A nanobody against a P27 family phage terminase small subunit

The nanobody covered a largely helical face of the P27 family phage terminase small subunit from Coriobacteriia, where hydrophobic side chains lie among charged ones, and reached its proline-rich tail. All structures and binding outcomes here were computed, and none was measured.

Target: MPPTKPPGIARDAFKSAKWDELTQGRNFTMSDMPVLALLVQWYAVVQRCIDDMSDAGGQVAYQNDMGDLKALPQIGIMKQASAEIRQLNKQLGINDEAGRRPPLAARPSSSPS

Starting binder: EVQLVESGGGLVQPGGSLRLSCAASGYSIRFYDMGWYRQAPGKGREFVAAISWDGDTNYADSVKGRFTISRDNSKNTVYLQMNSLRAEDTAVYYCAALLVTSIDNYYWGQGTQVTVSS

Modelled complex:
């Protein structure tokens, strides 16, 4: 049985689109649903971090009270989320042999011809 | 929308070196995973190398130890240093970009020809 999109994901436009992108053309089952849902949530975390940094003028760092330049907390969160995304993709079989994001999953209009 | 332009291809003898560049425009590549792929005549497109938005790298087994991918976000450019080139490296090389929040909306360059021949 294909996995059912959870209501919390279905109500959120970004998460709903991510779910569809992940499940379209792949043979997942209901047993995959918890991992798929978690993967979607991590993608949403990354997008929120990018949006927050864009709202701050695209900055990736700030100056503390000592005058030192420090990375924004969003960068650390994104690094962790990226690592989790890689692991979950590996569990789901989405990645190549090295466990990285698929190096080639081209939409027809984006492919070299 | 990100636009990618490859350069640095050419004709080189076996054992030689080339450095490919991929200049991006339209968007900053800061939060993009970037990669190089190649396609030889009569063959499918194959993965060569990738570098994540935060600098983690991965290589196809056939190029490990000979090729090095790098990125310079301040120049909005990705590089492929190709050493110890072999005839089987002959192909059109394509740069690819994928936003970290995207599953499969890849942007592709038009490619640059690399020919390894005596």
């Amino acid at each position: 049985m294909p996995p059912t999109k959870p209501p919390g994901i279905a109500r959120d436009a970004f998460k709903s689109a991510k779910w569809d992108e992940l499940t379209q053309g792949r043979n997942f089952t209901m047993s995959d649903m918890p991992v798929l849902a978690l993967l979607v949530q991590w993608y949403a975390v990354v997008q929120r971090c990018i949006d927050d940094m864009s709202d701050a003028g695209g900055q990736v760092a700030y100056q503390n009270d000592m005058g030192d330049l420090k990375a924004l907390p969003q960068i650390g969160i994104m690094k962790q989320a990226s690592a989790e995304i890689r692991q979950l993709n590996k569990q789901l079989g989405i990645n190549d042999e090295a466990g990285r994001r698929p190096p080639l999953a081209a939409r027809p209009s984006s492919s070299p011809s | 929308e990100v636009q990618l332009v490859e350069s640095g291809g050419g004709l080189v003898q076996p054992g030689g070196s080339l450095r490919l560049s991929c200049a991006a425009s339209g968007y900053s590549i800061r939060f993009y995973d970037m990669g190089w792929y190649r396609q030889a005549p009569g063959k499918g497109r194959e993965f060569v190398a990738a570098i994540s938005w935060d600098g983690d790298t991965n290589y196809a087994d056939s190029v490990k130890g000979r090729f090095t991918i790098s990125r310079d976000n301040s120049k909005n450019t990705v590089y492929l240093q190709m050493n110890s080139l072999r005839a089987e490296d002959t192909a059109v090389y394509y740069c690819a970009a994928l936003l970290v929040t995207s599953i499969d909306n890849y942007y592709w360059g038009q490619g640059t020809q690399v020919t390894v021949s005596s």

Numbering is sequential along each chain and follows no antibody scheme. Each step made replacements in the current lead, the best binder so far, and was compared with it.

Step 1. R30V replaced a CDR1 arginine that grazed target V60 and I75. It scored level with the starting binder, which remained the lead. The pose shifted and valine packed against target V60, a small contact that brought no evident benefit.

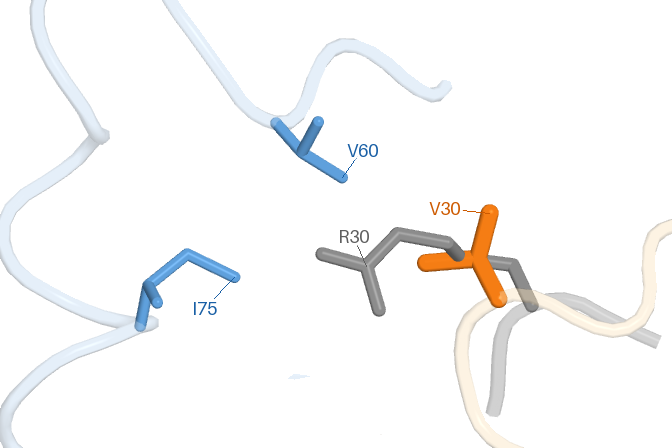
R30V near target V60 and I75, with the old side chain gray, the new one orange and target residues blue. Here and below, any dashes link polar atoms that lie close in one sampled model; the text counts only contacts that most of the models share.

Step 2. I103H+Y106F changed two CDR3 residues: I103 rested against target K18, E21, L22 and Y43, while Y106 brushed target P102, P103 and S110. The pair scored far below the current lead and had no reliable pose. Polar histidine may have suited the isoleucine's site poorly, but the two effects could not be separated.

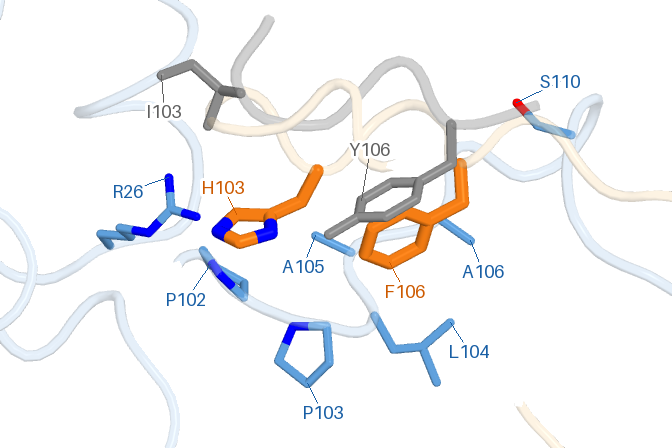
I103H+Y106F laid onto the earlier pose, near target R26, P102, P103 and S110.

Step 3. I103E altered the same isoleucine alone. This variant fell far below the current lead, with no dependable placement. Glutamate probably fared badly because it brought a charge against target L22 and Y43, beside the like-charged E21.

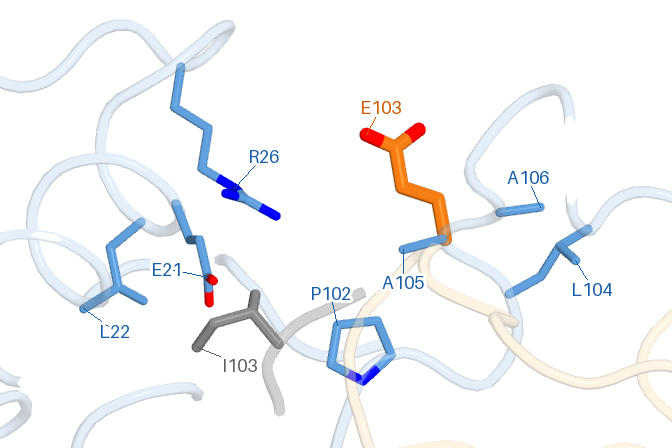
I103E laid onto the earlier pose, near target E21, L22 and R26.

Step 4. S52G removed a CDR2 side chain that had no lasting target contact. It scored above the current lead and took its place. Glycine only grazed target R86, but in the shifted pose binder D54 packed against target K79 and binder D104 formed a salt bridge with target R26. Extra room or backbone freedom may have let the loops settle differently.

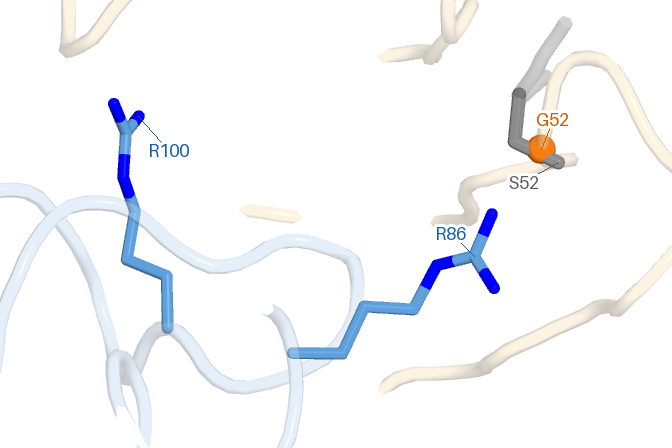
S52G near target R86 and R100.

Step 5. R30I+D104S replaced the arginine skimming target V60 and I75 and the CDR3 aspartate paired with target R26. The result scored below the current lead. The pose moved, isoleucine met target V60, binder F47 met target A98, and serine held no steady contact. Since valine at position 30 had been neutral, losing the link to target R26 was the likelier cost.

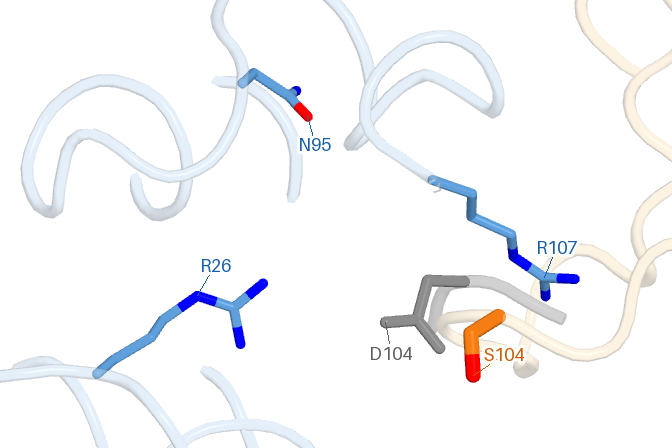
D104S near target R26, N95 and R107.

Step 6. Y106F took the hydroxyl from a tyrosine that now lightly touched target N95, L104 and R107. It scored far below the current lead, and no pose could be assigned with confidence. Such faint contacts did not explain so large a drop.

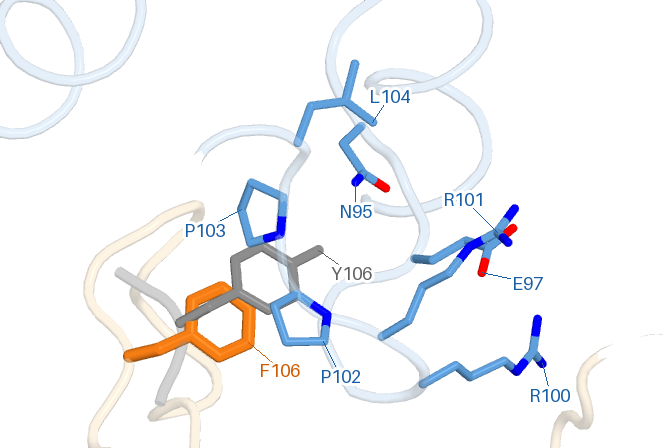
Y106F near target N95, E97, P103 and L104.

Step 7. F31H+N58Y changed a CDR1 phenylalanine lying against target M53 and M78 and a CDR2 asparagine without a steady partner. Together they scored far below the current lead, leaving the pose uncertain. Histidine plausibly matched the methionines less well, though the bulkier tyrosine could also have contributed.

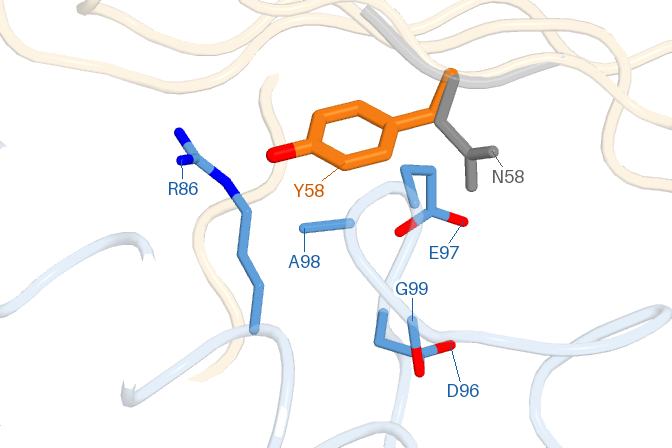
N58Y laid onto the earlier pose, near target R86, D96 and E97.

Step 8. D56K reversed the charge of a CDR2 aspartate that formed a salt bridge with target R86. The variant landed far below the current lead and lacked a trustworthy pose. Lysine likely turned attraction to that arginine into repulsion.

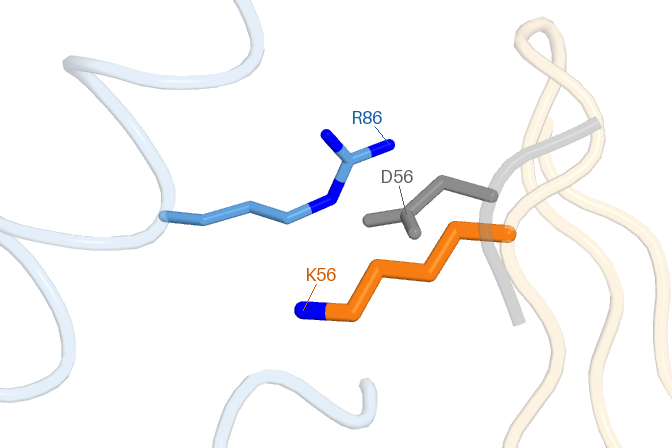
D56K beside target R86.

Step 9. D33K+D54Q replaced two more aspartates paired with target R86, in CDR1 and CDR2; D54 also leaned on target K79. The combination scored far below the current lead, without a reliable complex. Removing two negative charges and adding a positive one probably clashed with this basic patch.

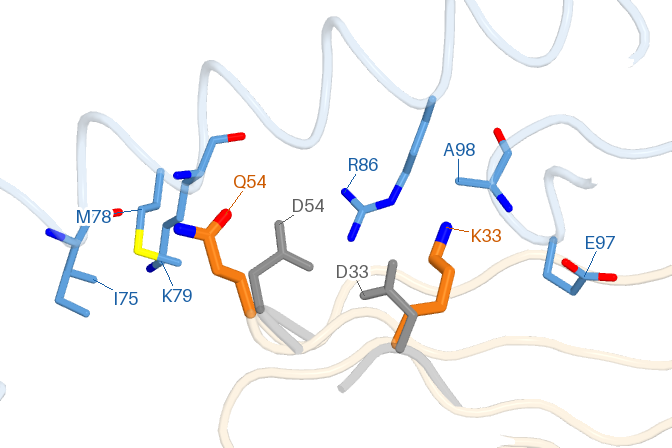
D33K+D54Q laid onto the earlier pose, near target K79, R86 and E97.

Step 10. D56W+Y106R exchanged the aspartate bridging to target R86 and the tyrosine brushing target N95, L104 and R107. This pair scored above the current lead and was carried forward. In the shifted pose, tryptophan packed against target R86, arginine formed salt bridges with target D96 and E97, and binder F47 reached target D96. An aromatic face suits an arginine, and a positive charge suits an acidic loop, so either replacement could have helped.

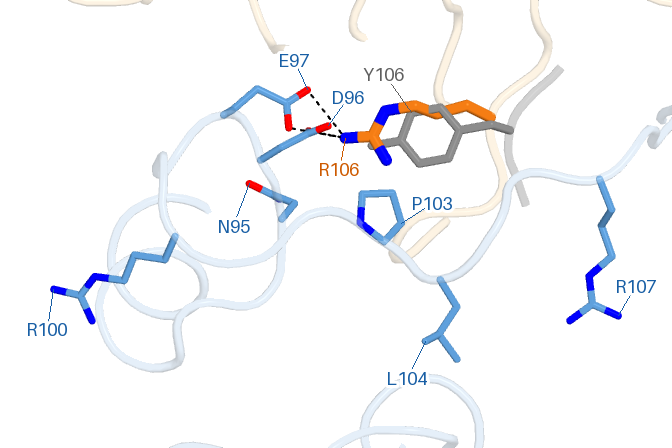
Y106R near target N95, D96 and E97.

Step 11. Y32R+I103L changed a CDR1 tyrosine with no stable contact and the isoleucine seated against target K18, E21, L22 and Y43. The design scored below the current lead. Arginine found no partner, and leucine merely grazed target N95 in an altered pose. Binder T101 lost target K18 and V46, and binder F47 lost target D96. Leucine's different branching may have unseated CDR3, although it was not tested alone.

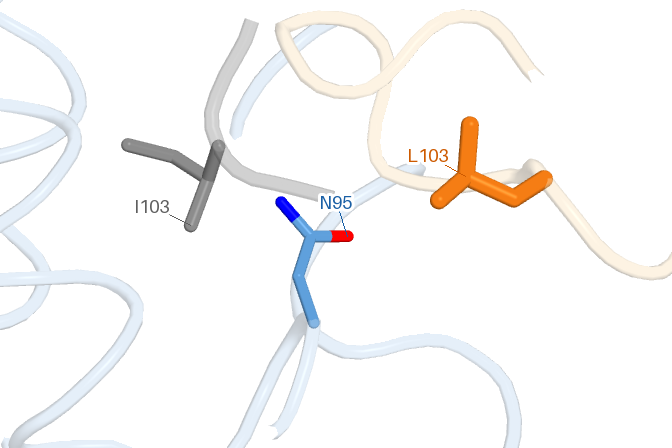
I103L near target N95, with the old binder laid onto the new pose.

Step 12. W53L+N58L targeted CDR2, where W53 lay across target I75, M78 and K79 and hydrogen-bonded to S82, and binder N58 bonded to the backbone of target E97. It scored far below the current lead, with no credible pose. Leucine side chains cannot make either bond, and losing the broad tryptophan ring probably added to the cost.

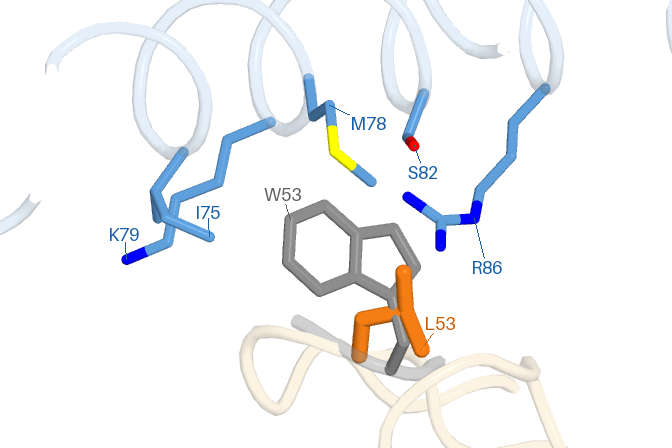
W53L laid onto the earlier pose, near target I75, M78, K79 and S82.

Step 13. F31R+S102A replaced the phenylalanine on target M53 and M78 and a CDR3 serine just reaching target K18 and Y43. The variant finished far below the current lead and could not be placed reliably. A charge in that hydrophobic patch was the likelier cause, in keeping with step 7, though neither step isolated position 31.

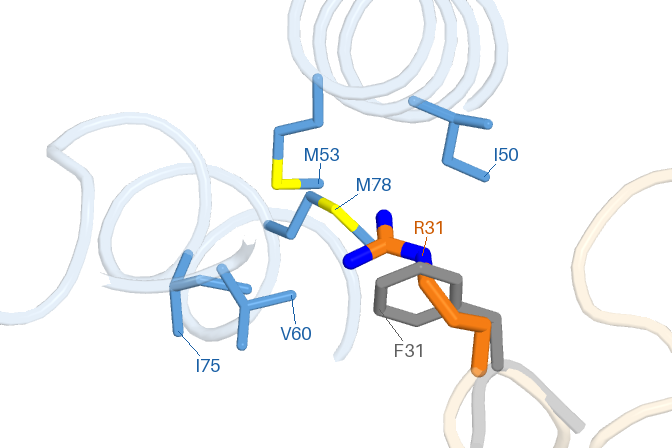
F31R laid onto the earlier pose, near target M53, I75 and M78.

Step 14. A50G+D54Y changed two CDR2 residues, an alanine against target E97 and the aspartate touching target K79 and bridging to R86. They scored far below the current lead. The pose shifted, glycine lost contact, and tyrosine packed against target K79 and S82 while hydrogen-bonding to R86. Binder T101 gained a bond to target Q47, but binder D33 lost its salt bridge to target R86. The new contacts apparently could not offset two lost ion pairs and the alanine's packing.

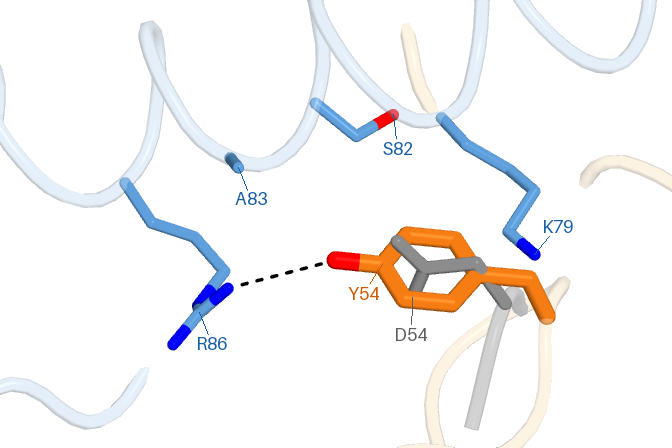
D54Y near target K79, S82 and R86.

Step 15. V100I+I103V swapped CDR3 side chains: V100 touched target V46, and binder I103 touched target K18, E21, L22 and Y43. The score was about even with the current lead, which was kept. Isoleucine reached target I50 as well as V46, while valine retained target E21, L22 and Y43 and added a backbone bond to E21. Branching next to the backbone, shared by valine and isoleucine, may be what position 103 needs.

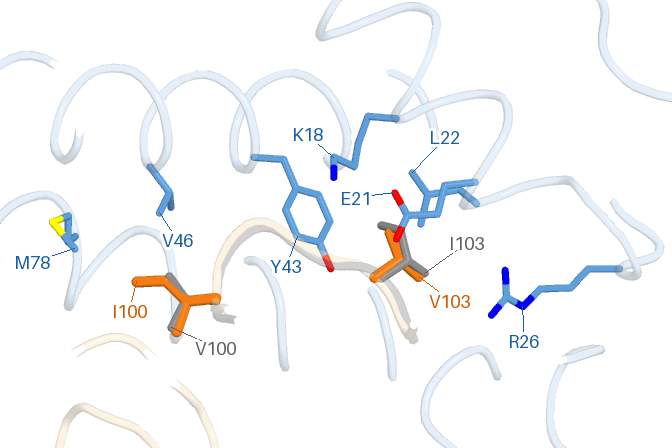
V100I+I103V near target E21, L22, Y43 and V46.

Step 16. L99H+D104N replaced a CDR3 leucine without steady contacts and the aspartate paired with target R26. It scored above the current lead and succeeded it. Histidine made no steady contact, but asparagine hydrogen-bonded to target R26 and both packed against and bonded to target E21. As the pose moved, binder S102 and I103 also bonded to target E21, and binder T101 left target V46. A neutral amide may have eased the approach to that glutamate, though histidine could have acted indirectly.

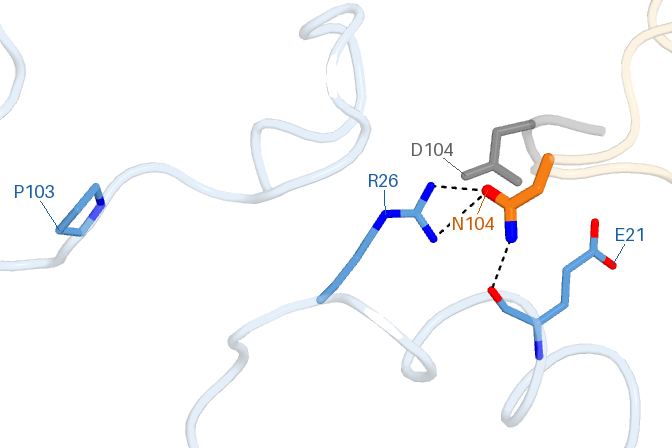
D104N near target E21 and R26.

The best design carried S52G+D56W+L99H+D104N+Y106R. It scored far above the starting binder, with a confidently predicted interface.

Final binder: EVQLVESGGGLVQPGGSLRLSCAASGYSIRFYDMGWYRQAPGKGREFVAAIGWDGWTNYADSVKGRFTISRDNSKNTVYLQMNSLRAEDTAVYYCAALHVTSINNRYWGQGTQVTVSS

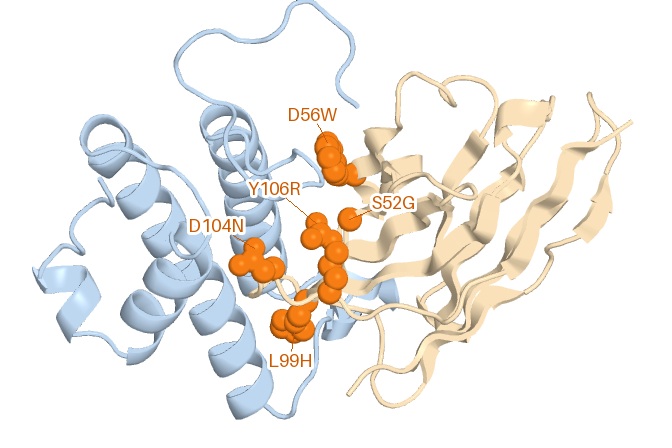
The whole final complex, with the target pale blue, the binder pale orange and side chains that differ from the start as orange spheres.

For this target, the predictions favored aromatic residues at binder positions 31 and 53, covering the hydrophobic patch around target M53, I75 and M78, with W53 also bonding to target S82. Near target K79 and R86, they favored binder D54, with glycine at position 52 and room for tryptophan at 56. Binder framework residues Y37 and F47 covered target E97. Arginine at binder position 106 accompanied a gain, though its salt bridges were not among the final contacts.

In CDR3, the predictions favored valine or isoleucine at position 100 against target V46 and at 103 against target L22 and Y43. Binder T101 met target K18 and Q47, while binder S102 and N104 bonded to target E21, with N104 also holding target R26. Changes to avoid were glutamate at binder position 103, lysine at 56 and phenylalanine at 106. Paired replacements also argued against polar residues at 31 and against giving up W53 or D54.